Designing a minibinder for the COQ10 START domain-containing protein

Target, coenzyme Q-binding protein COQ10 START domain-containing protein (possibly one domain of it): MDWCRYRFRSVWDLTAPPDAVYAVLERVEEYPGWWRQVREVTSVDERTATTRLRSLVPYDLCVTARESRRDPAGLVLEAALSGDLEGWARWTLFGHRGGTRAVYEQAVEVRKPLMRRLAVPGRPVFRANHALMMSSGRRGLRRRLDEGSRTGRAVEERRFG

Starting 78-residue binder: EDFEEFLERFLEVFGDDLEEALRIIEYMIKEFRDMFKDYVEDGGDDEDELEEYMVVGQILYLFYQQIQKILKKKKKKR

Structure prediction before any mutation:
């Protein structure tokens, strides 16, 4: 059943330097603070967290992410995914024009039992969900990095979390 | 082309329960509208991102219209 398997790649161009971007991306527990569709993150251990993702379908996606690669020198973060999505996701960061080019790659199988039972032949539905999540994430990360930059130069009284 | 193929497969999933199919599409449209509202409120003006939202919205709307047409034909037969 190949209709449940997806491979995605996105490129985000960010003005913050790579180390600053890496620092935000490696703290998965902070994702709900800037990525709206990431509703909840609960640490299981130092390398594993469960996440609850809002989606276009009537159910949240519950995905466990286990760190499989953490390479700050090479600017790579990779996690094995299990639960409602099974596979992997990877960030690779590059210096680019004084900022960062963040490449997100994901290869997953959708395992949500109700979607599989309904047999929604919705490659467009899951692709749409992914595209909208990535749009939201890109905007959220930019705001988070812009707020971090301003906090480093000016007092940011509203950022308290 | 690809839309017609996906619509046909989507409807096959639900068989005769087109009212459940409609409920699911209505939920998707509501969630889409919430996501698009967030995009607008965030000051989103990236043309590539806007195109993604427009395509998704068009697909959901077409599914909704086709399912409603089929349901209306079913009601008139009965």
């Amino acid at each position: 059943m190949d209709w449940c398997r997806y491979r995605f790649r996105s490129v985000w161009d960010l003005t913050a330097p790579p180390d600053a971007v890496y620092a935000v991306l490696e703290r998965v527990e902070e994702y709900p603070g800037w990525w709206r569709q990431v509703r909840e993150v609960t640490s299981v251990d130092e390398r594993t967290a469960t996440t609850r993702l809002r989606s276009l379908v009537p159910y949240d996606l519950c995905v466990t992410a286990r760190e499989s690669r953490r390479d700050p020198a090479g600017l790579v973060l990779e996690a094995a995914l299990s639960g409602d999505l099974e596979g992997w996701a990877r960030w690779t960061l590059f210096g680019h024009r004084g900022g960062t080019r963040a490449v997100y790659e994901q290869a997953v199988e959708v395992r949500k039992p109700l979607m599989r039972r309904l047999a929604v032949p919705g490659r467009p539905v899951f692709r749409a969900n992914h595209a909208l999540m990535m749009s939201s994430g890109r905007r959220g990360l930019r705001r988070r990095l812009d707020e971090g930059s301003r906090t480093g130069r000016a007092v940011e009284e509203r950022r308290f979390g | 082309e690809d839309f017609e193929e996906f619509l046909e497969r989507f409807l096959e999933v639900f068989g005769d329960d087109l009212e459940e199919a409609l409920r699911i599409i209505e939920y998707m449209i509501k969630e889409f509208r919430d996501m698009f509202k967030d995009y607008v409120e965030d000051g989103g003006d990236d043309e590539d991102e806007l195109e993604e939202y427009m395509v998704v919205g068009q697909i959901l709307y077409l599914f909704y219209q086709q399912i409603q047409k089929i349901l209306k034909k079913k009601k008139k037969k009965r």

The target site has a hydrophobic stretch, including Leu56, Val57, Leu118, Pro121, Pro124 and Leu132, and a positively charged region built from Arg36, Arg54, Arg139 and Arg143. Binder helix 1 lies against target Leu118, Pro121 and Pro124, helix 2 spans both regions, and helix 3 meets the target helix around Leu132 and Ser135. Every structure and binding effect described here is predicted by computation, not measured.

All replacements are in the binder. Each variant is built on and compared with the best design so far, called the reference.

1. Arg9 to Ala, Tyr53 to Phe and Val56 to Leu together rank higher and are kept. Binder Ala9 still meets target Pro121. In helix 3, Phe53 stays against target Leu132 but, lacking a hydroxyl, loses the hydrogen bonds to Ser135 and Arg139. Binder Leu56 reaches the target's own Leu56, where valine met Ala128. Better hydrophobic fit may outweigh the lost bonds, though no single replacement can be credited.

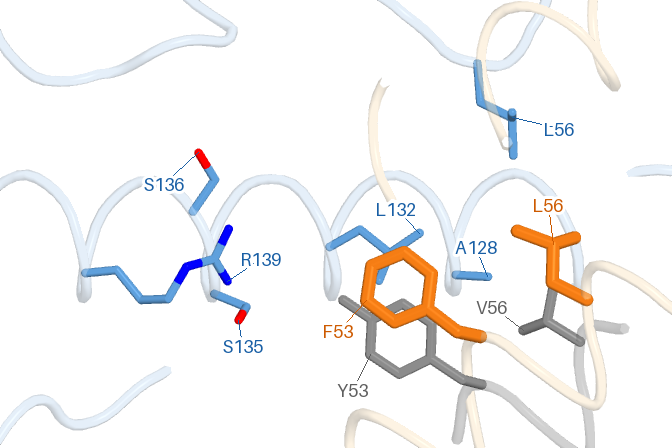
Tyr53 to Phe and Val56 to Leu, with old side chains gray, new ones orange, and target residues including Leu56, Leu132 and Ser135 blue. The close-ups each come from a single predicted structure, whose polar contacts are dashed; the text counts only contacts that most of the models share.

2. With Phe6 to Tyr, Asp34 to Asn and Asp38 to Leu, predicted affinity falls sharply. No reliable complex emerges. In the reference, binder Phe6 rests on target Pro121, binder Asp34 grazes target Arg54, and binder Asp38 forms a salt bridge with target Arg36. Removing two negative charges beside arginines is a plausible cause.

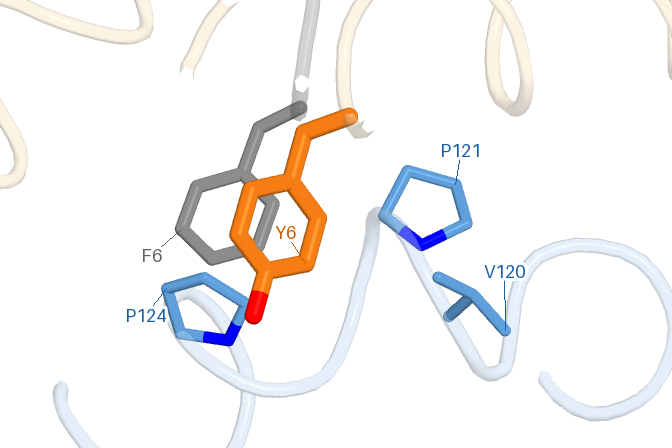
Phe6 to Tyr beside target Val120, Pro121 and Pro124.

3. Phe14 to Tyr ranks lower. This helix 1 ring goes from brushing target Leu114 to sitting against it, so the contacts do not explain the drop. The hydroxyl may be costly in nonpolar surroundings.

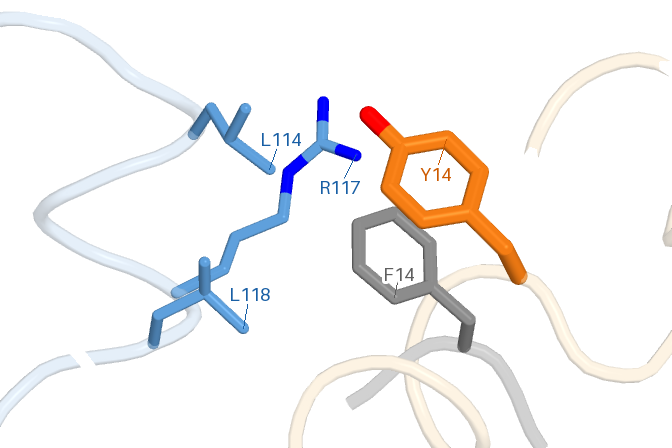
Phe14 to Tyr with target Leu114, Arg117 and Leu118.

4. Combining Phe6 to Tyr, Arg23 to Ala and Met35 to Gln raises predicted affinity, giving a new reference. Binder Tyr6 covers target Pro124 as well as Pro121. In helix 2, Gln35 keeps methionine's contact with target Leu132, adds one with Arg54 and hydrogen-bonds to Gln37. Binder position 23 has no stable contact before or after. Both ring stacking on proline and an amide at a polar boundary could help, but their effects are not separated.

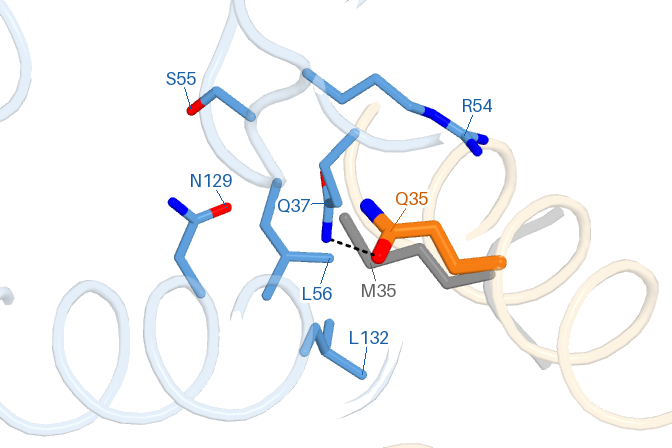
Met35 to Gln among target Gln37, Arg54 and Leu132.

5. Glu49 to Asp is predicted to bind worse. The shorter helix 3 acid keeps its hydrogen bond to target Ser135 and gains a salt bridge to Arg139. Elsewhere, however, binder Phe14 loses target Arg117, and binder Tyr27 loses target Leu56 and Val57. The shorter reach may shift the binder at the expense of distant packing.

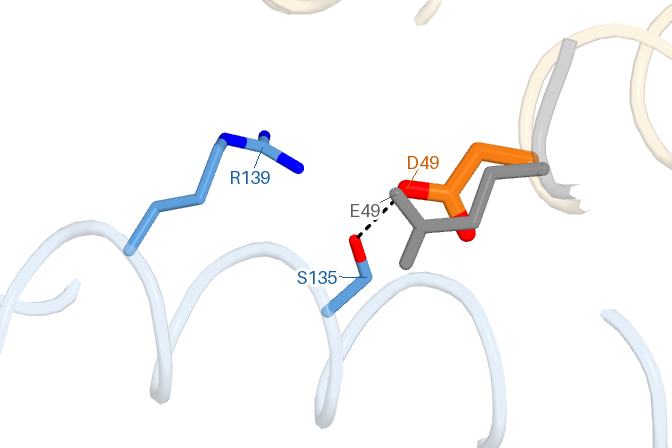
Glu49 to Asp near target Ser135 and Arg139.

6. The variant with Tyr6 to Leu, Gly43 to Leu and Gly44 to Gln ranks far lower. Its placement on the target is uncertain. It gives up the ring over target Pro121 and Pro124, along with two loop glycines that have little or no target contact. Glycine permits turns that other residues resist, so either lost packing or loop strain could be responsible.

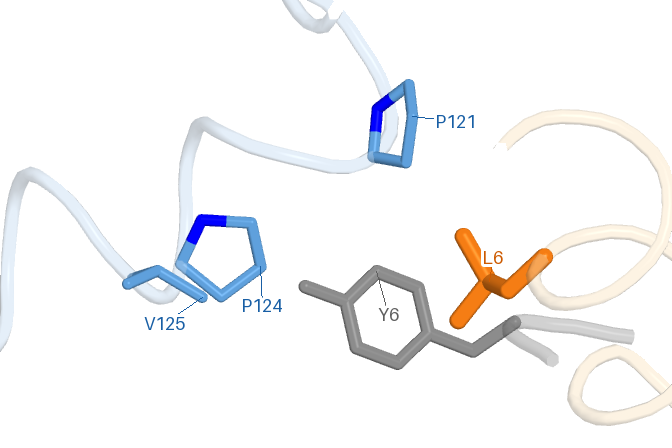
Tyr6 to Leu with target Pro121, Pro124 and Val125.

7. Tyr39 to Met, Gln65 to Asp and Gln66 to Glu bring a large fall in predicted affinity. No dependable binding mode remains. In the reference, Tyr39 of helix 2 lies against target Arg139, while neither glutamine holds a target contact. The lost ring is a suspect, although the new acids could also disturb helix 3.

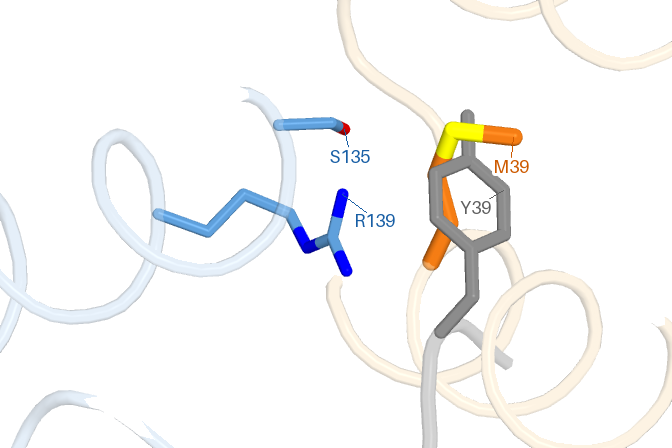
Tyr39 to Met beside target Ser135 and Arg139.

8. Tyr39 to Gln alone ranks far lower. The complex cannot be modelled with confidence, so changing this position is enough to do the damage. A flexible amide probably cannot replace the broad face that tyrosine offers target Arg139.

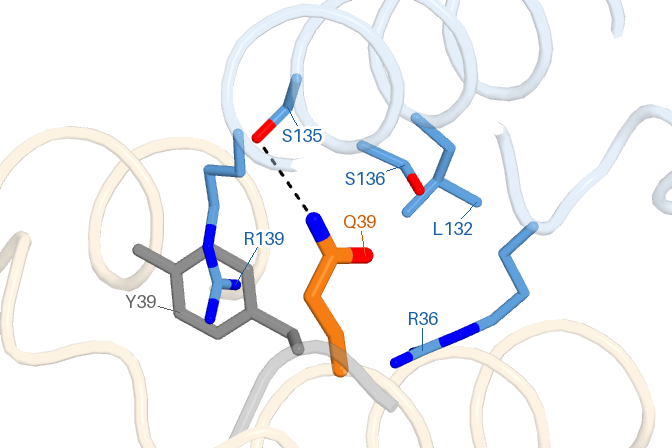
Tyr39 to Gln with target Arg36, Leu132 and Arg139.

9. Predicted affinity rises with Phe10 to Tyr, which is carried forward. Either ring on helix 1 contacts target Leu118, and farther away binder Asp42 gains packing against target Arg143. The hydroxyl has no evident partner, so the local contacts leave the gain unexplained.

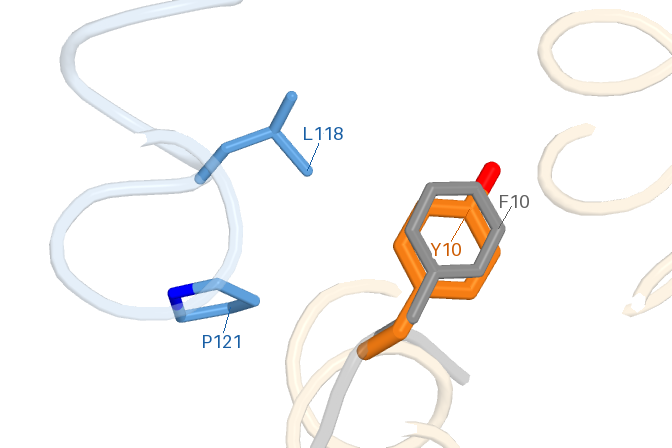
Phe10 to Tyr near target Leu118 and Pro121.

10. A variant carrying Ala21 to Gly, Tyr39 to Asp and Gly44 to Met is predicted to bind much worse. It finds no convincing position on the target. The ring against target Arg139 is gone, glycine may loosen helix 2, and methionine replaces a loop residue that only skims the same arginine.

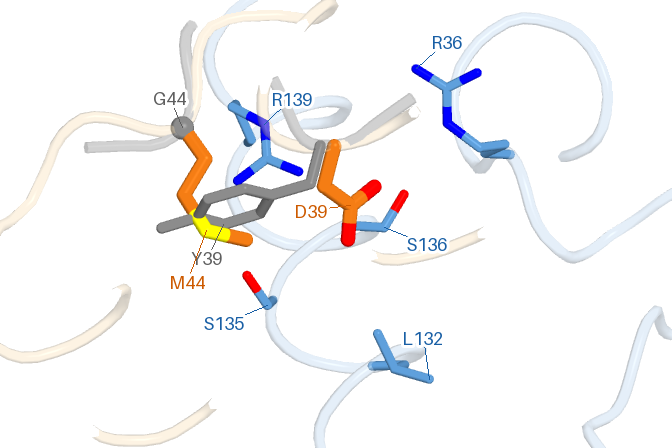
Tyr39 to Asp and Gly44 to Met with target Arg36, Ser135 and Arg139.

11. On its own, Tyr39 to Asp lowers predicted affinity steeply. Again the bound arrangement is unresolved. An acid might seem a natural partner for target Arg139, but charge apparently does not substitute for tyrosine's packing.

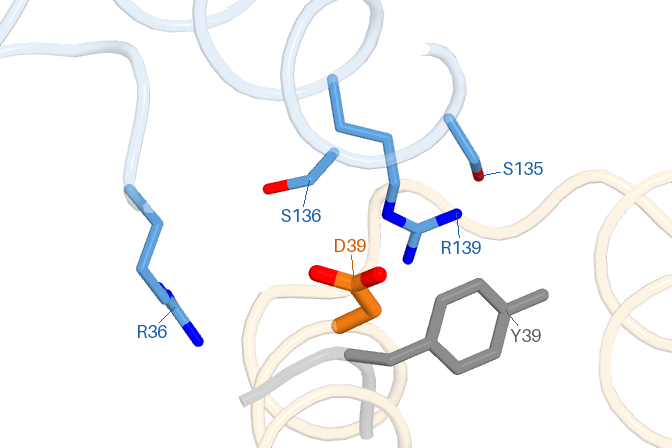
Tyr39 to Asp beside target Arg36, Ser135 and Arg139.

12. Asp38 to Glu, Tyr39 to Asp and Gly44 to Met together rank far lower. Here the contacts can be read. Binder Glu38 preserves salt bridges to target Arg36 and Arg54, and binder Asp39 forms new ones to target Arg36 and Arg139, while Met44 in the loop makes only glancing contact. Binder Phe32 gains target Leu56, but packing on target Tyr59 and Arg143 is lost. The added salt bridges seem unable to repay the missing ring.

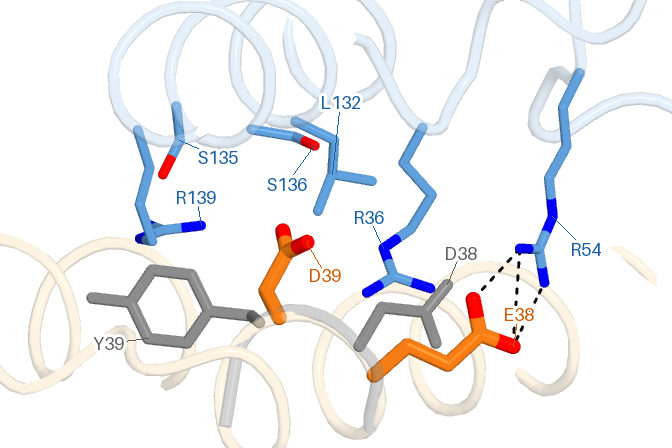
Tyr39 to Asp and Asp38 to Glu among target Arg36, Arg54 and Arg139.

13. Val13 to Gly is predicted to bind much worse. Valine sits against target Arg117 and Leu118, whereas glycine hardly reaches Arg117. Neighbors on helix 1 pick up target Val120 while losing contacts with Leu118, Pro121 and Pro124. Glycine likely leaves a gap and makes the helix less stable.

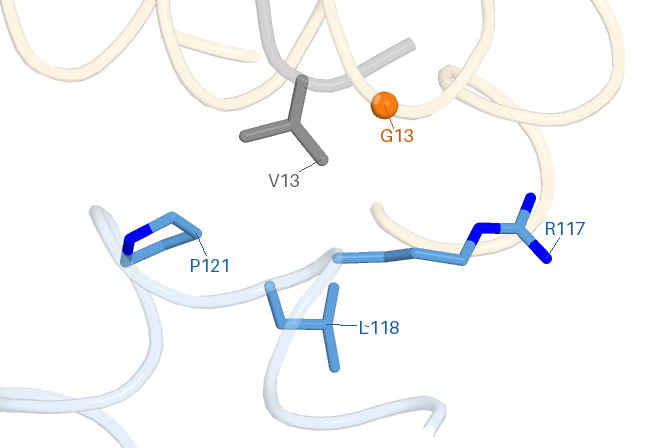
Val13 to Gly with target Arg117, Leu118 and Pro121.

14. For Tyr6 to Arg, Phe14 to Leu and Tyr39 to Phe, predicted affinity falls a long way. No trustworthy complex results. Three aromatic contacts change at once: those with target Pro121 and Pro124, with Arg117 and Leu118, and with Arg139. This variant therefore cannot show whether binder Tyr39 needs its hydroxyl.

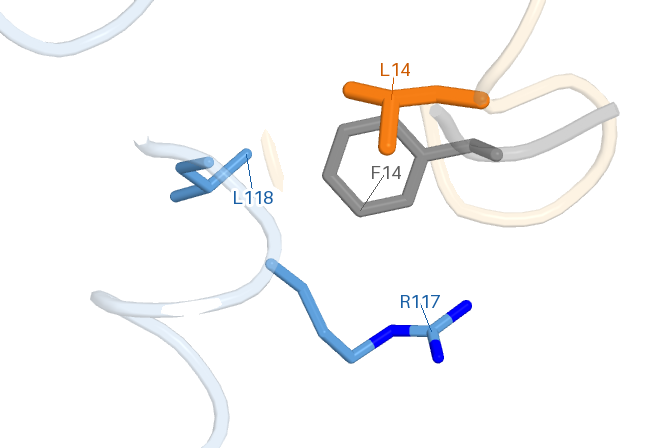
Phe14 to Leu near target Arg117 and Leu118.

15. Glu1 to Met ranks higher and joins the reference. The terminal glutamate has no lasting target contact, while methionine lightly touches target Val120. A nonpolar residue may suit this hydrophobic edge better, though so faint a contact is a thin explanation.

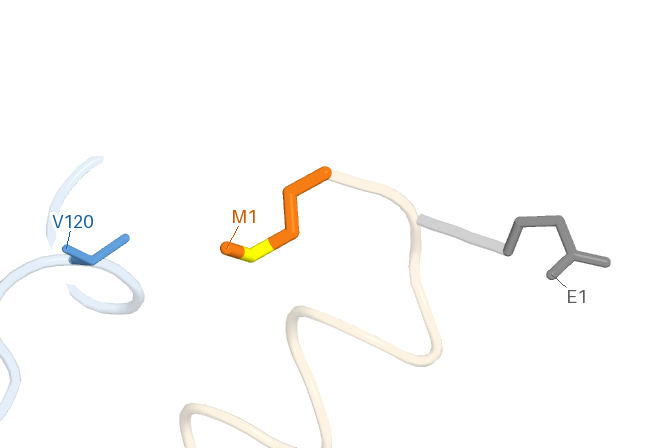
Glu1 to Met beside target Val120, with the old binder overlaid on the new pose.

16. Gly44 to Met leaves predicted affinity about the same and is not adopted. The loop position loses its marginal contact with target Arg139, while binder Glu31 gains a salt bridge to target Arg39 and binder Phe32 meets target Leu132. This tolerance suggests that methionine is not the main problem in variants 10 and 12.

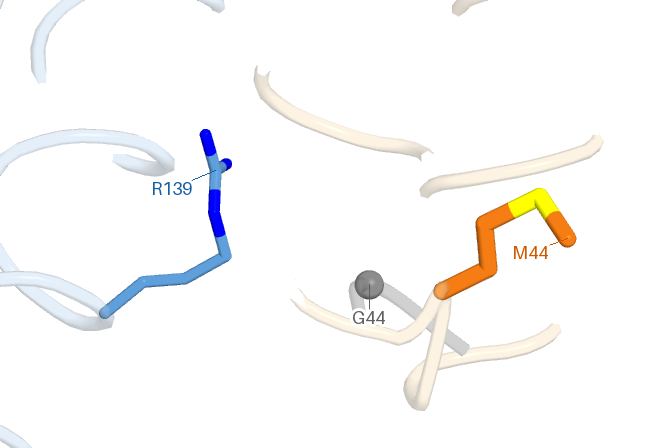
Gly44 to Met with target Arg139.

The best design is variant 15, which ranks far higher than the start and has a confidently predicted interface. It carries the new residues Met1, Tyr6, Ala9, Tyr10, Ala23, Gln35, Phe53 and Leu56.

Final sequence: MDFEEYLEAYLEVFGDDLEEALAIIEYMIKEFRDQFKDYVEDGGDDEDELEEFMVLGQILYLFYQQIQKILKKKKKKR

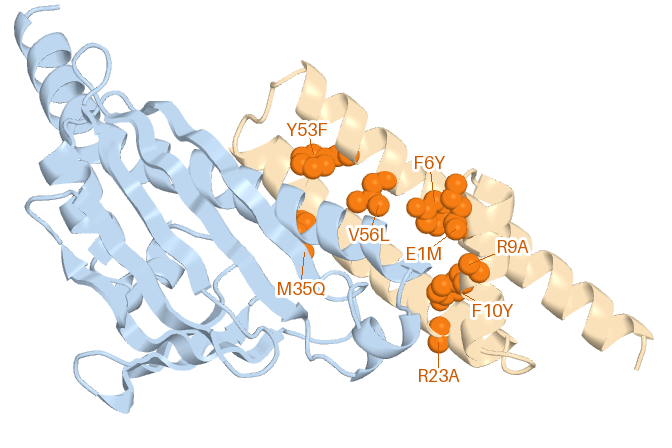
The whole final complex, with the target pale blue, the binder pale orange and side chains that differ from the start as orange spheres.

The predictions favor a binder that covers the target's Arg117 to Pro124 stretch with aromatic and hydrophobic side chains, here Tyr6, Tyr10, Val13 and Phe14. Binder Tyr27 covers the target loop from Leu56 to Tyr59, and nonpolar Phe53 and Leu56 on helix 3 meet the target helix from Ala128 to Ser135. In the polar region, the favored design sets binder Glu31, Asp38, Asp42 and Glu49 against target arginines, binder Gln35 against target Gln37, and binder Tyr39 against target Arg139.

The predictions most clearly disfavor trading binder Tyr39 for Gln or Asp, or reducing Val13 to Gly. Shortening Glu49 to Asp also carries a cost. Ring hydroxyls need judging site by site, since tyrosine is favored at binder position 10 and phenylalanine at 14.